# Substitutions in a minibinder designed against ribosome-binding factor A

The target was ribosome-binding factor A from Verrucomicrobiota.

Target sequence: MQSLRHQRVRELIKRESGDLLRSHLPLESFGLVSVHEVFVSGDLKHAKVLLGHVGKVEQRSKAEGYLQQHRGTLQQEMSHRVQLKYSPLVRFTFDDSIAMGNNVLDIIEEIEQSGDLET

Starting minibinder sequence: SKIVDITVDFRFDERPIEPFTIETDLNGVPTTIVQRQIGEGRYRLTARFILPDSATARDVRRMRRFFPYFLRMLEQRLGAPPDYSEDDIEIRVN

Modelled complex:
């Protein structure tokens, strides 16, 4: 059973990450960057924020560069936004195992299960 | 080419949404997504998919299914769900 505290921390980080990225990554400049999932370590000291992207390849690369270049500032802002006794170390990562276009279409096919059933 | 346009009008009152245009490629399908404000708290979202002439009904259905996925990504980005009815989603194949 997942603890209620672990779930609460994950949800808080997901919400605050979304708000933070909205302020730092304007959609017109970076495309749509959205938080897909958040994984929090058992000791609540580390969090991994998986990001999705819809846009041009250049915009995704630009977003990756921004997140790397401003890692310290983003961590400080996350620590300020997250009201925990110990602020988790947060990492933002685009899911490299899923190509943007391929992943979206694969997800759609998985949900639909058979795109040929209805005529 | 076979052009699929999918449009929905939605309400979002939490804060103003800046207009945007997103250009992307969905597994070889050039795609443009445009959002513009059409009234106080009211917005129009249109996705245009440029499919080859050889596109099948399955290809069109895949583009139709992408649209709700994009709306979920937009919801995550906005921090609150945009208000719309599935009955208001319009699809045109040109």
């Amino acid at each position: 059973m997942q603890s209620l505290r672990h779930q609460r921390v994950r949800e808080l980080i997901k919400r605050e990450s979304g708000d933070l990225l909205r302020s730092h990554l304007p959609l017109e400049s970076f495309g749509l960057v959205s938080v897909h999932e958040v994984f929090v370590s058992g000791d609540l000291k580390h969090a991994k924020v998986l990001l999705g992207h819809v846009g041009k390849v250049e915009q995704r690369s630009k977003a990756e560069g921004y997140l790397q270049q401003h890692r310290g500032t983003l961590q400080q802002e996350m620590s300020h936004r997250v009201q925990l006794k110990y602020s988790p170390l947060v990492r933002f990562t685009f899911d490299d195992s899923i190509a943007m276009g391929n992943n979206v279409l694969d997800i759609i096919e998985e949900i639909e299960q058979s795109g040929d059933l209805e005529t | 080419s076979k052009i699929v346009d999918i449009t929905v009008d939605f309400r979002f009152d939490e804060r103003p949404i800046e207009p945007f245009t997103i250009e992307t490629d969905l597994n070889g399908v050039p795609t443009t997504i445009v959002q513009r404000q059409i009234g106080e708290g009211r917005y129009r979202l249109t996705a245009r998919f440029i499919l080859p002439d050889s596109a099948t009904a399955r290809d069109v259905r895949r583009m139709r299914r992408f649209f709700p996925y994009f709306l979920r990504m937009l919801e995550q980005r906005l921090g609150a769900p945009p208000d719309y009815s599935e009955d208001d989603i319009e699809i045109r194949v040109n």

All structures and binding outcomes described here came from computation, and none was measured experimentally.

Round 1. Arg58His+Phe70Tyr changed two residues in the binder's first helix. Arg58 had formed a salt bridge with target Glu109, and Phe70 had packed against target Leu32 and Val54. The parent sequence, at this point the starting design, was predicted to remain by far the better binder. The variant could not be placed reliably on the target. Histidine is shorter than arginine and usually uncharged, while tyrosine would bring a hydroxyl to a hydrophobic patch, so either could have contributed.

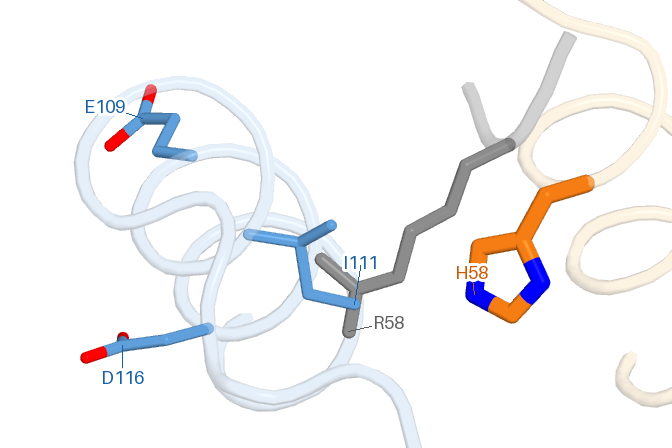
Arg58His near target Glu109, Ile111 and Asp116, with the old side chain in gray, the new one in orange and target residues in blue. Here and below, any dashes link polar atoms that lie close in one sampled model; the discussion ignores those that don't recur across predictions.

Round 2. Glu14Pro+Arg77Tyr altered a loop position with no persistent target contact and a position in the first helix. Arg77 had rested against target Arg22 and Leu32 and hydrogen-bonded to the target backbone at Leu25 and Val33. Taken together, the substitutions appeared to favor predicted binding, and the variant became the parent sequence. Tyr77 packed against target Arg22, Leu27 and Leu32, and its backbone hydrogen-bonded to Arg22. Binder Ile22 also reached Leu32, while binder Arg15 no longer packed on the like-charged Arg22. A neutral aromatic ring plausibly suited the leucines and avoided repulsion from Arg22. Pro14 stayed off the interface, but an indirect contribution could not be excluded.

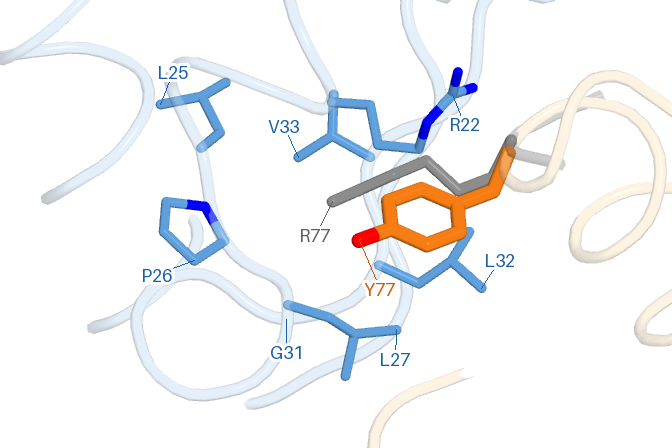
Arg77Tyr among target residues including Arg22, Leu25, Leu27, Leu32 and Val33.

Round 3. Met63Ala+Tyr77Lys replaced a first-helix methionine that lay against target Leu105, along with the tyrosine contacting target Arg22, Leu27 and Leu32. In the prediction, the variant came out behind the parent sequence. The binder shifted on the target, and Ala63 made no lasting contact. Lys77 kept the backbone hydrogen bond to Arg22 but packed only on Leu32, which binder Ile22 no longer touched. Reduced nonpolar contact at both sites was a likely cause, possibly compounded by the positive charge near Arg22.

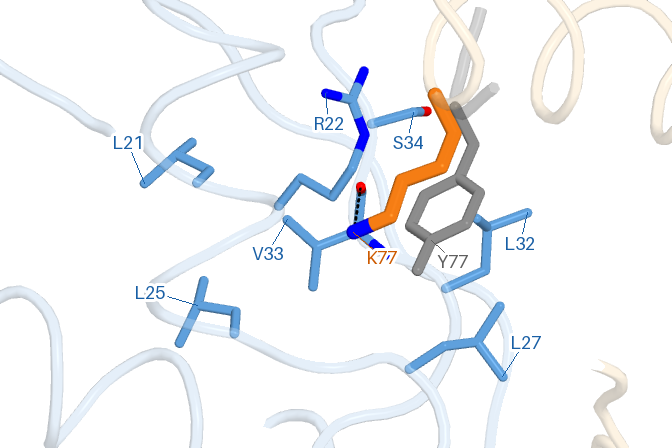
Tyr77Lys beside target residues including Arg22, Leu27, Leu32 and Val33.

Round 4. Met63Leu+Tyr77Gln revisited the same positions, which had contacted target Leu105 and the target's Arg22, Leu27 and Leu32, respectively. The parent sequence was again expected to be the better binder. Leu63 only grazed Leu105, and Gln77 kept both leucine contacts but lost Arg22. Binder Gln76 gained packing on target Ser34 and Val35, while binder Ile22 lost Leu32. Methionine's reach and tyrosine's broad ring may each have fitted better than their replacements.

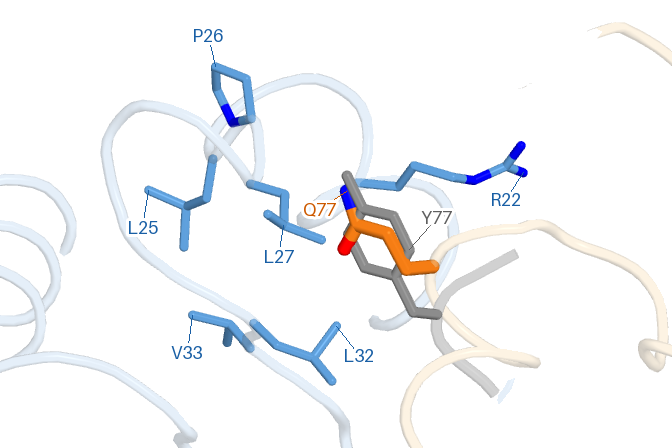
Tyr77Gln near target residues including Arg22, Leu27 and Leu32.

Round 5. Glu18Asp+Arg58Lys shortened a loop residue with no stable target contact and replaced the arginine paired with target Glu109. The combination appeared neutral for predicted binding and was not kept. Asp18 remained uninvolved, and Lys58 formed a salt bridge with target Glu112 instead. This acidic face of the target helix seemed to accept either basic side chain.

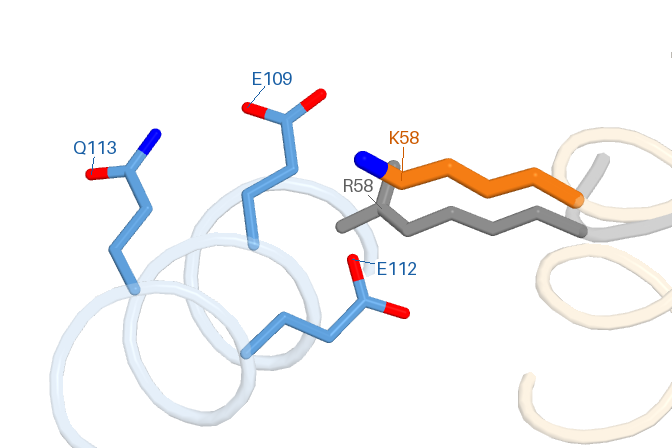
Arg58Lys facing target Glu109, Glu112 and Gln113.

Round 6. Glu40Pro changed a binder loop residue that had no regular contact with the target. The variant came out level with the parent sequence in the prediction and was not carried forward. Pro40 likewise made no contact, and the loop apparently accommodated its restricted backbone.

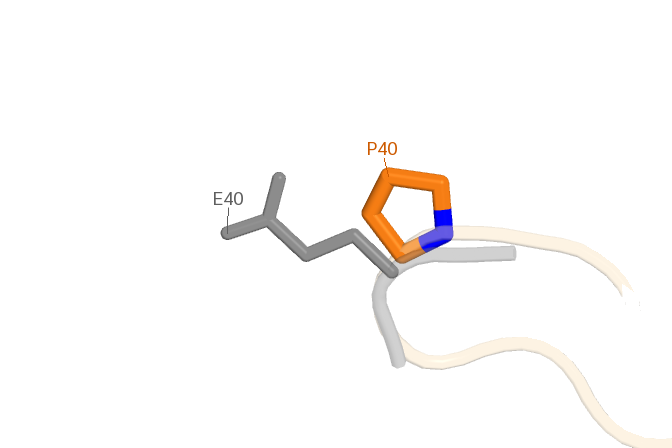
Glu40Pro, with no target residue close enough to be drawn.

Round 7. Leu74Pro replaced a first-helix leucine that only brushed target Leu32. The parent sequence was predicted to be much the better binder. No dependable binding arrangement emerged for the variant. Proline lacks the backbone amide hydrogen needed within a helix, so it probably distorted the segment presenting binder Phe70, Met73 and Tyr77.

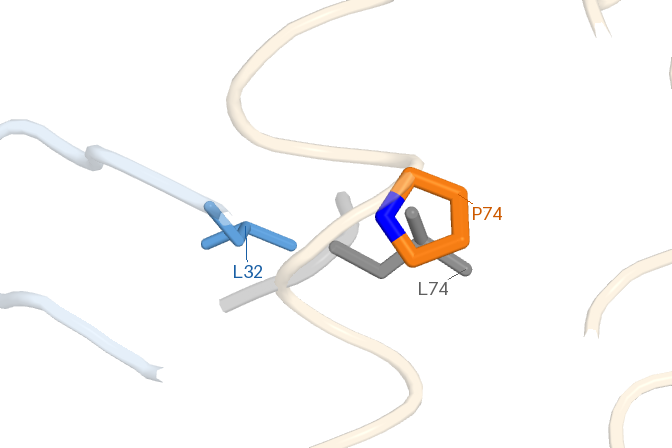
Leu74Pro near target Leu32, with the variant laid onto the earlier design's pose.

Round 8. Arg58Ala+Tyr77Lys removed the side chain bridging to target Glu109 and the ring lying against target Arg22, Leu27 and Leu32. The pair appeared to disfavor predicted binding strongly. Ala58 had no consistent partner, and Lys77 retained only Leu32, this time without the hydrogen bond to Arg22. Weakening two separate parts of the interface at once may have explained the size of the decline.

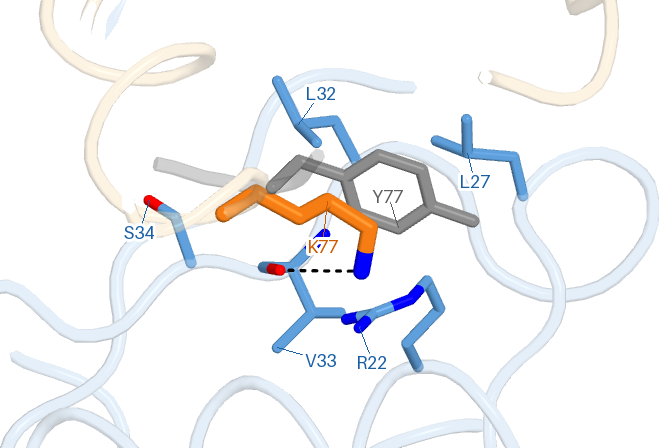
Tyr77Lys alongside target Arg22, Leu27, Leu32, Val33 and Ser34.

Round 9. Phe20Trp+Phe70Ala changed a phenylalanine on the binder's second strand, which had packed on target Leu27, and the helical one against target Leu32 and Val54. The variant fell far behind the parent sequence in predicted binding. Trp20 preserved the Leu27 contact, whereas Ala70 no longer engaged the target. A gap over the hydrophobic patch was the more evident explanation, although the bulkier tryptophan might also have carried a cost.

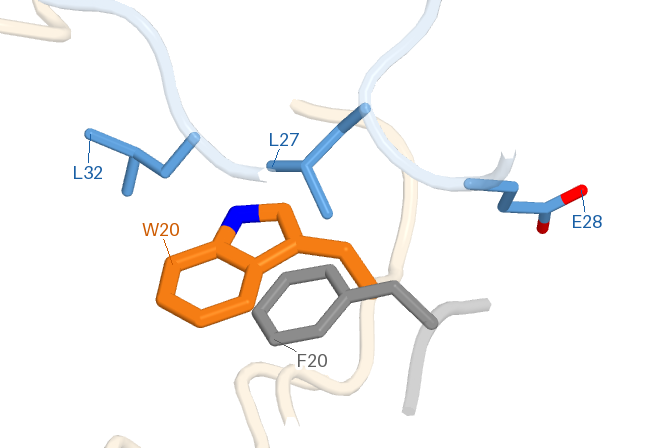
Phe20Trp next to target Leu27, Glu28 and Leu32.

Round 10. Arg58Glu+Phe70Glu introduced acidic residues where the binder had paired with target Glu109 and packed on target Leu32 and Val54. The parent sequence was expected to outperform the variant by a wide margin. Glu58 lay near the like-charged target Glu112, Glu70 made no sustained contact, and binder Met73 lost its packing on target Leu32 and His53. Both charge repulsion and a carboxylate facing nonpolar surface were plausible causes.

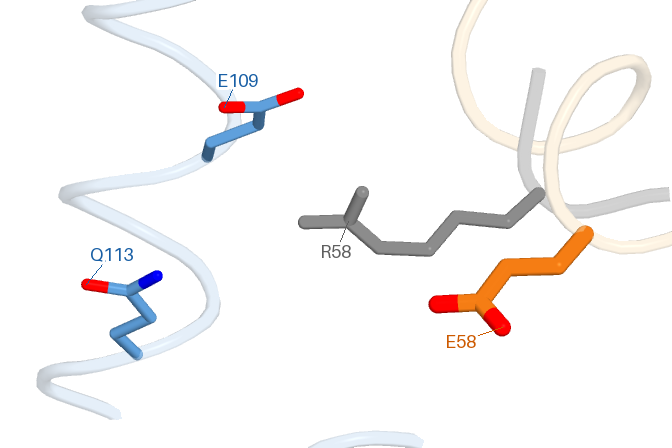
Arg58Glu opposite target Glu109 and Gln113.

Round 11. Leu74Ile exchanged the helical leucine at the edge of target Leu32 for its isomer. On its own, the substitution appeared to disfavor predicted binding. Ile74 touched Leu32 just as lightly, and binder Asn27 even gained a hydrogen bond to target Asn102, so the contacts did not explain the decline. As with proline, the cost may have arisen within the binder, since β-branched isoleucine suits helices less well than leucine.

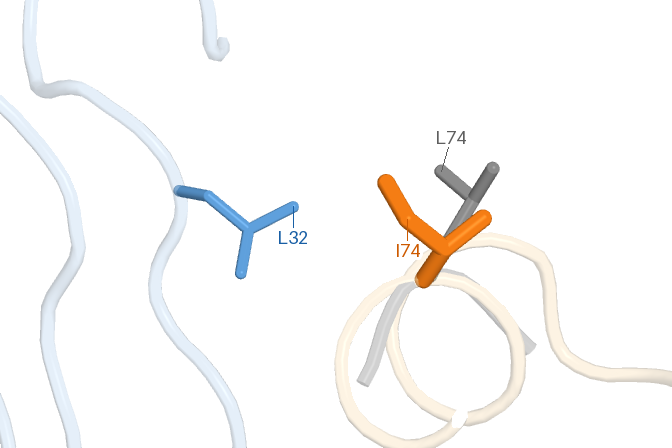
Leu74Ile adjacent to target Leu32.

Round 12. Glu23Arg+Tyr77Leu altered a second-strand residue that had packed on target Lys56 and shared a backbone hydrogen bond with it, together with the tyrosine against target Arg22, Leu27 and Leu32. The prediction put the variant far behind the parent sequence. Its position on the target was too uncertain to assign contacts. Arg23 could have repelled Lys56, and leucine offered less surface than tyrosine, but the effects were not separated.

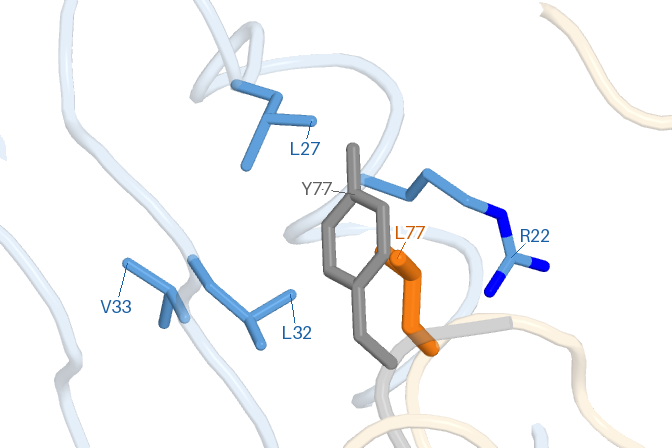
Tyr77Leu with target Arg22, Leu27, Leu32 and Val33.

Round 13. Phe70Leu replaced the ring packed against target Leu32 and Val54 with a smaller aliphatic group. The parent sequence remained the better predicted binder. Leu70 held neither contact. Because this substitution was made alone, it suggested that hydrophobicity was insufficient here and that phenylalanine's size and shape mattered.

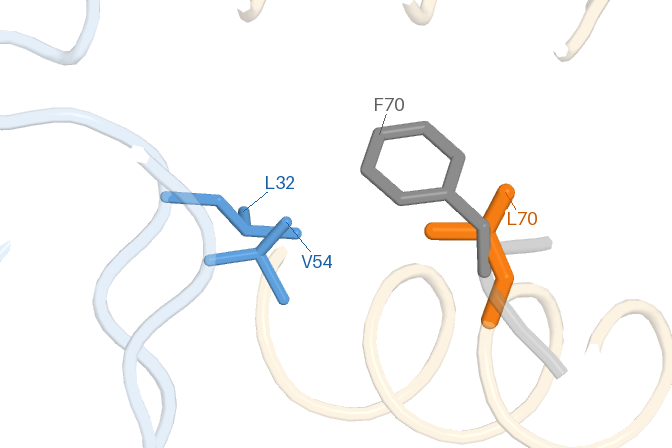
Phe70Leu facing target Leu32 and Val54.

Round 14. Thr24Phe+Arg58Ala replaced a second-strand threonine, which had packed on target Val54 and Gly55 and hydrogen-bonded to the Gly55 backbone, and the arginine paired with target Glu109. Together they appeared neutral for predicted binding, and neither was retained. Phe24 kept the packing without the hydrogen bond, Ala58 made no stable contact, and binder Glu23 lost its backbone bond to target Lys56. Either these polar interactions were dispensable or the larger ring compensated for them. The result suggested that Arg58Ala alone did not account for the decline in round 8.

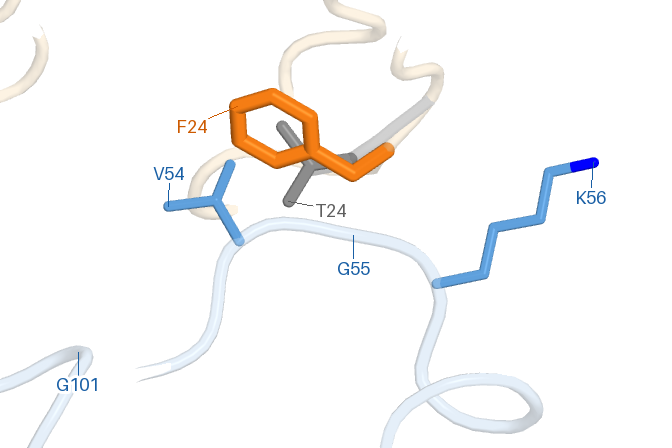
Thr24Phe near target Val54, Gly55, Lys56 and Gly101.

Round 15. Asp25Asn+Phe70Lys changed a second-strand residue in marginal contact with target Asn102 and the ring on target Leu32 and Val54. The variant came out far behind the parent sequence in the prediction. The binder moved, neither new residue held a target contact, and binder Met73 lost target Leu32 and His53. The resemblance to round 10 suggested that a charge of either sign suited position 70 poorly, although both rounds included another substitution.

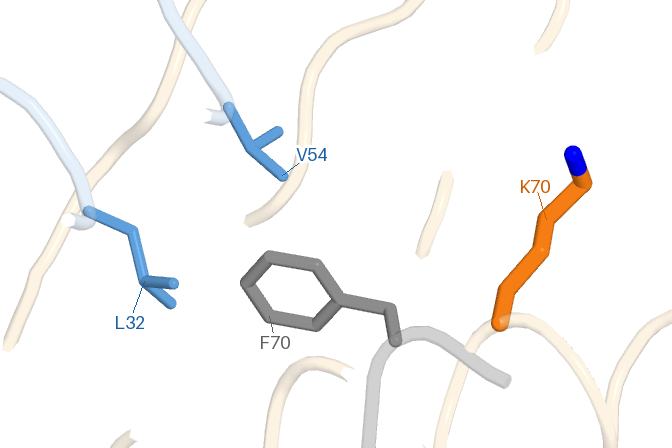
Phe70Lys beside target Leu32 and Val54.

Round 16. Ile22Ala+Glu23Tyr changed neighbors on the binder's second strand. Ile22 had packed on target Leu27, Leu32 and Val54, and Glu23 had contacted target Lys56 through packing and a backbone hydrogen bond. The parent sequence was predicted to bind far better. The variant had no well-defined placement on the target. Alanine probably left the hydrophobic patch partly uncovered, while tyrosine removed a charge complementary to Lys56.

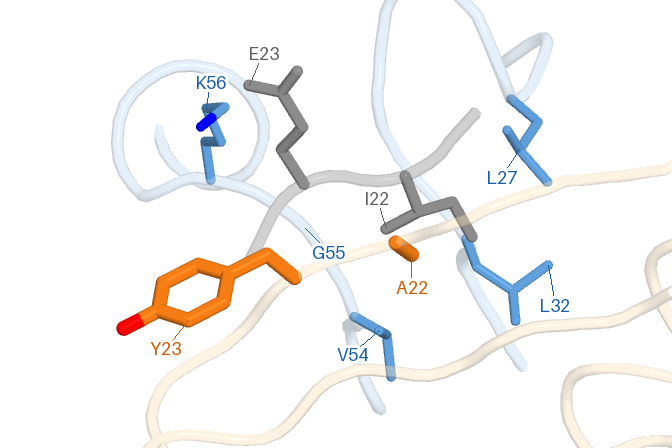
Ile22Ala+Glu23Tyr with target Leu27, Leu32, Val54, Gly55 and Lys56.

Round 17. Pro82Leu replaced a loop proline beyond the first helix that had no persistent target contact. On its own, it appeared to favor predicted binding, and the variant became the parent sequence. Leu82 also stayed off the interface. Elsewhere, binder Arg61 gained a salt bridge with target Glu112 and binder Gln76 packed on target Val35, while binder Ile22 lost Leu32. A less constrained loop may have let the helix settle differently, but the contacts offered no direct explanation.

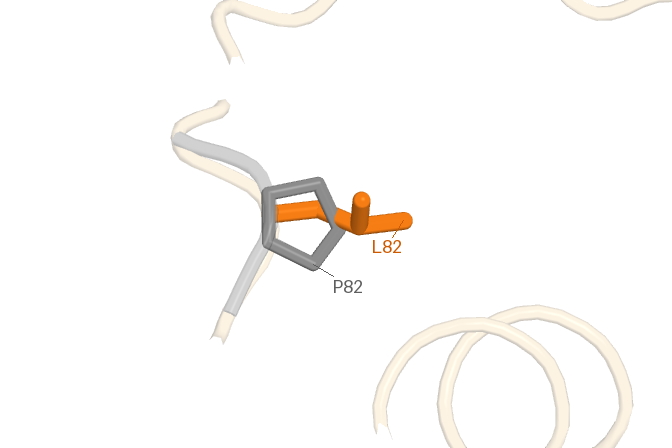
Pro82Leu, with no target residue near enough to be shown.

The best design overall carried Glu14Pro+Arg77Tyr+Pro82Leu. It was predicted to bind far better than the starting design, with a confidently modelled interface.

Final minibinder sequence: SKIVDITVDFRFDPRPIEPFTIETDLNGVPTTIVQRQIGEGRYRLTARFILPDSATARDVRRMRRFFPYFLRMLEQYLGAPLDYSEDDIEIRVN

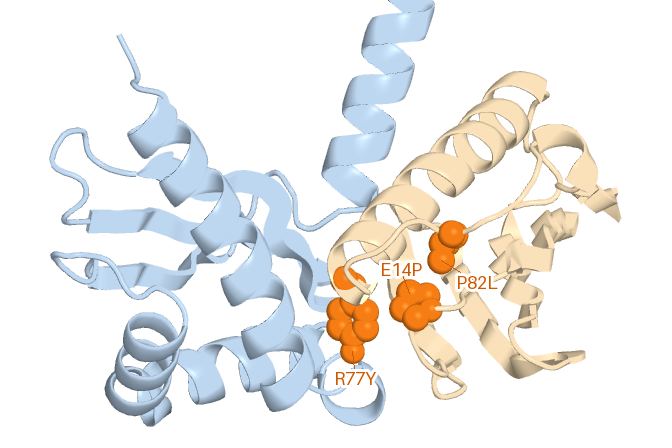
The whole final complex, with the target in pale blue, the binder in pale orange and side chains that differ from the start as orange spheres.

The predictions favored a binder that covered the target's hydrophobic Leu27, Leu32 and Val54 with large, uncharged side chains, here Phe20, Ile22, Phe70, Met73 and Tyr77. The evidence was clearest for phenylalanine at binder position 70, where even leucine fell short. Tyrosine was favored at position 77 beside target Arg22, although it was never varied alone. At the edge of this patch, acidic binder Glu23 complemented target Lys56.

Along the target helix bearing Val104 and Leu105, the final model placed nonpolar side chains at binder positions 63, 66 and 69, while arginines at 58, 61, 62 and 65 met the target's acidic Glu109 and Glu112. Position 58 tolerated lysine and, in one combination, alanine. The predictions argued against shrinking or charging the residues over the hydrophobic patch, placing like charges opposite target Glu112 or Lys56, and replacing binder Leu74 with residues less suited to a helix. Away from the interface, they favored leucine over proline at binder position 82.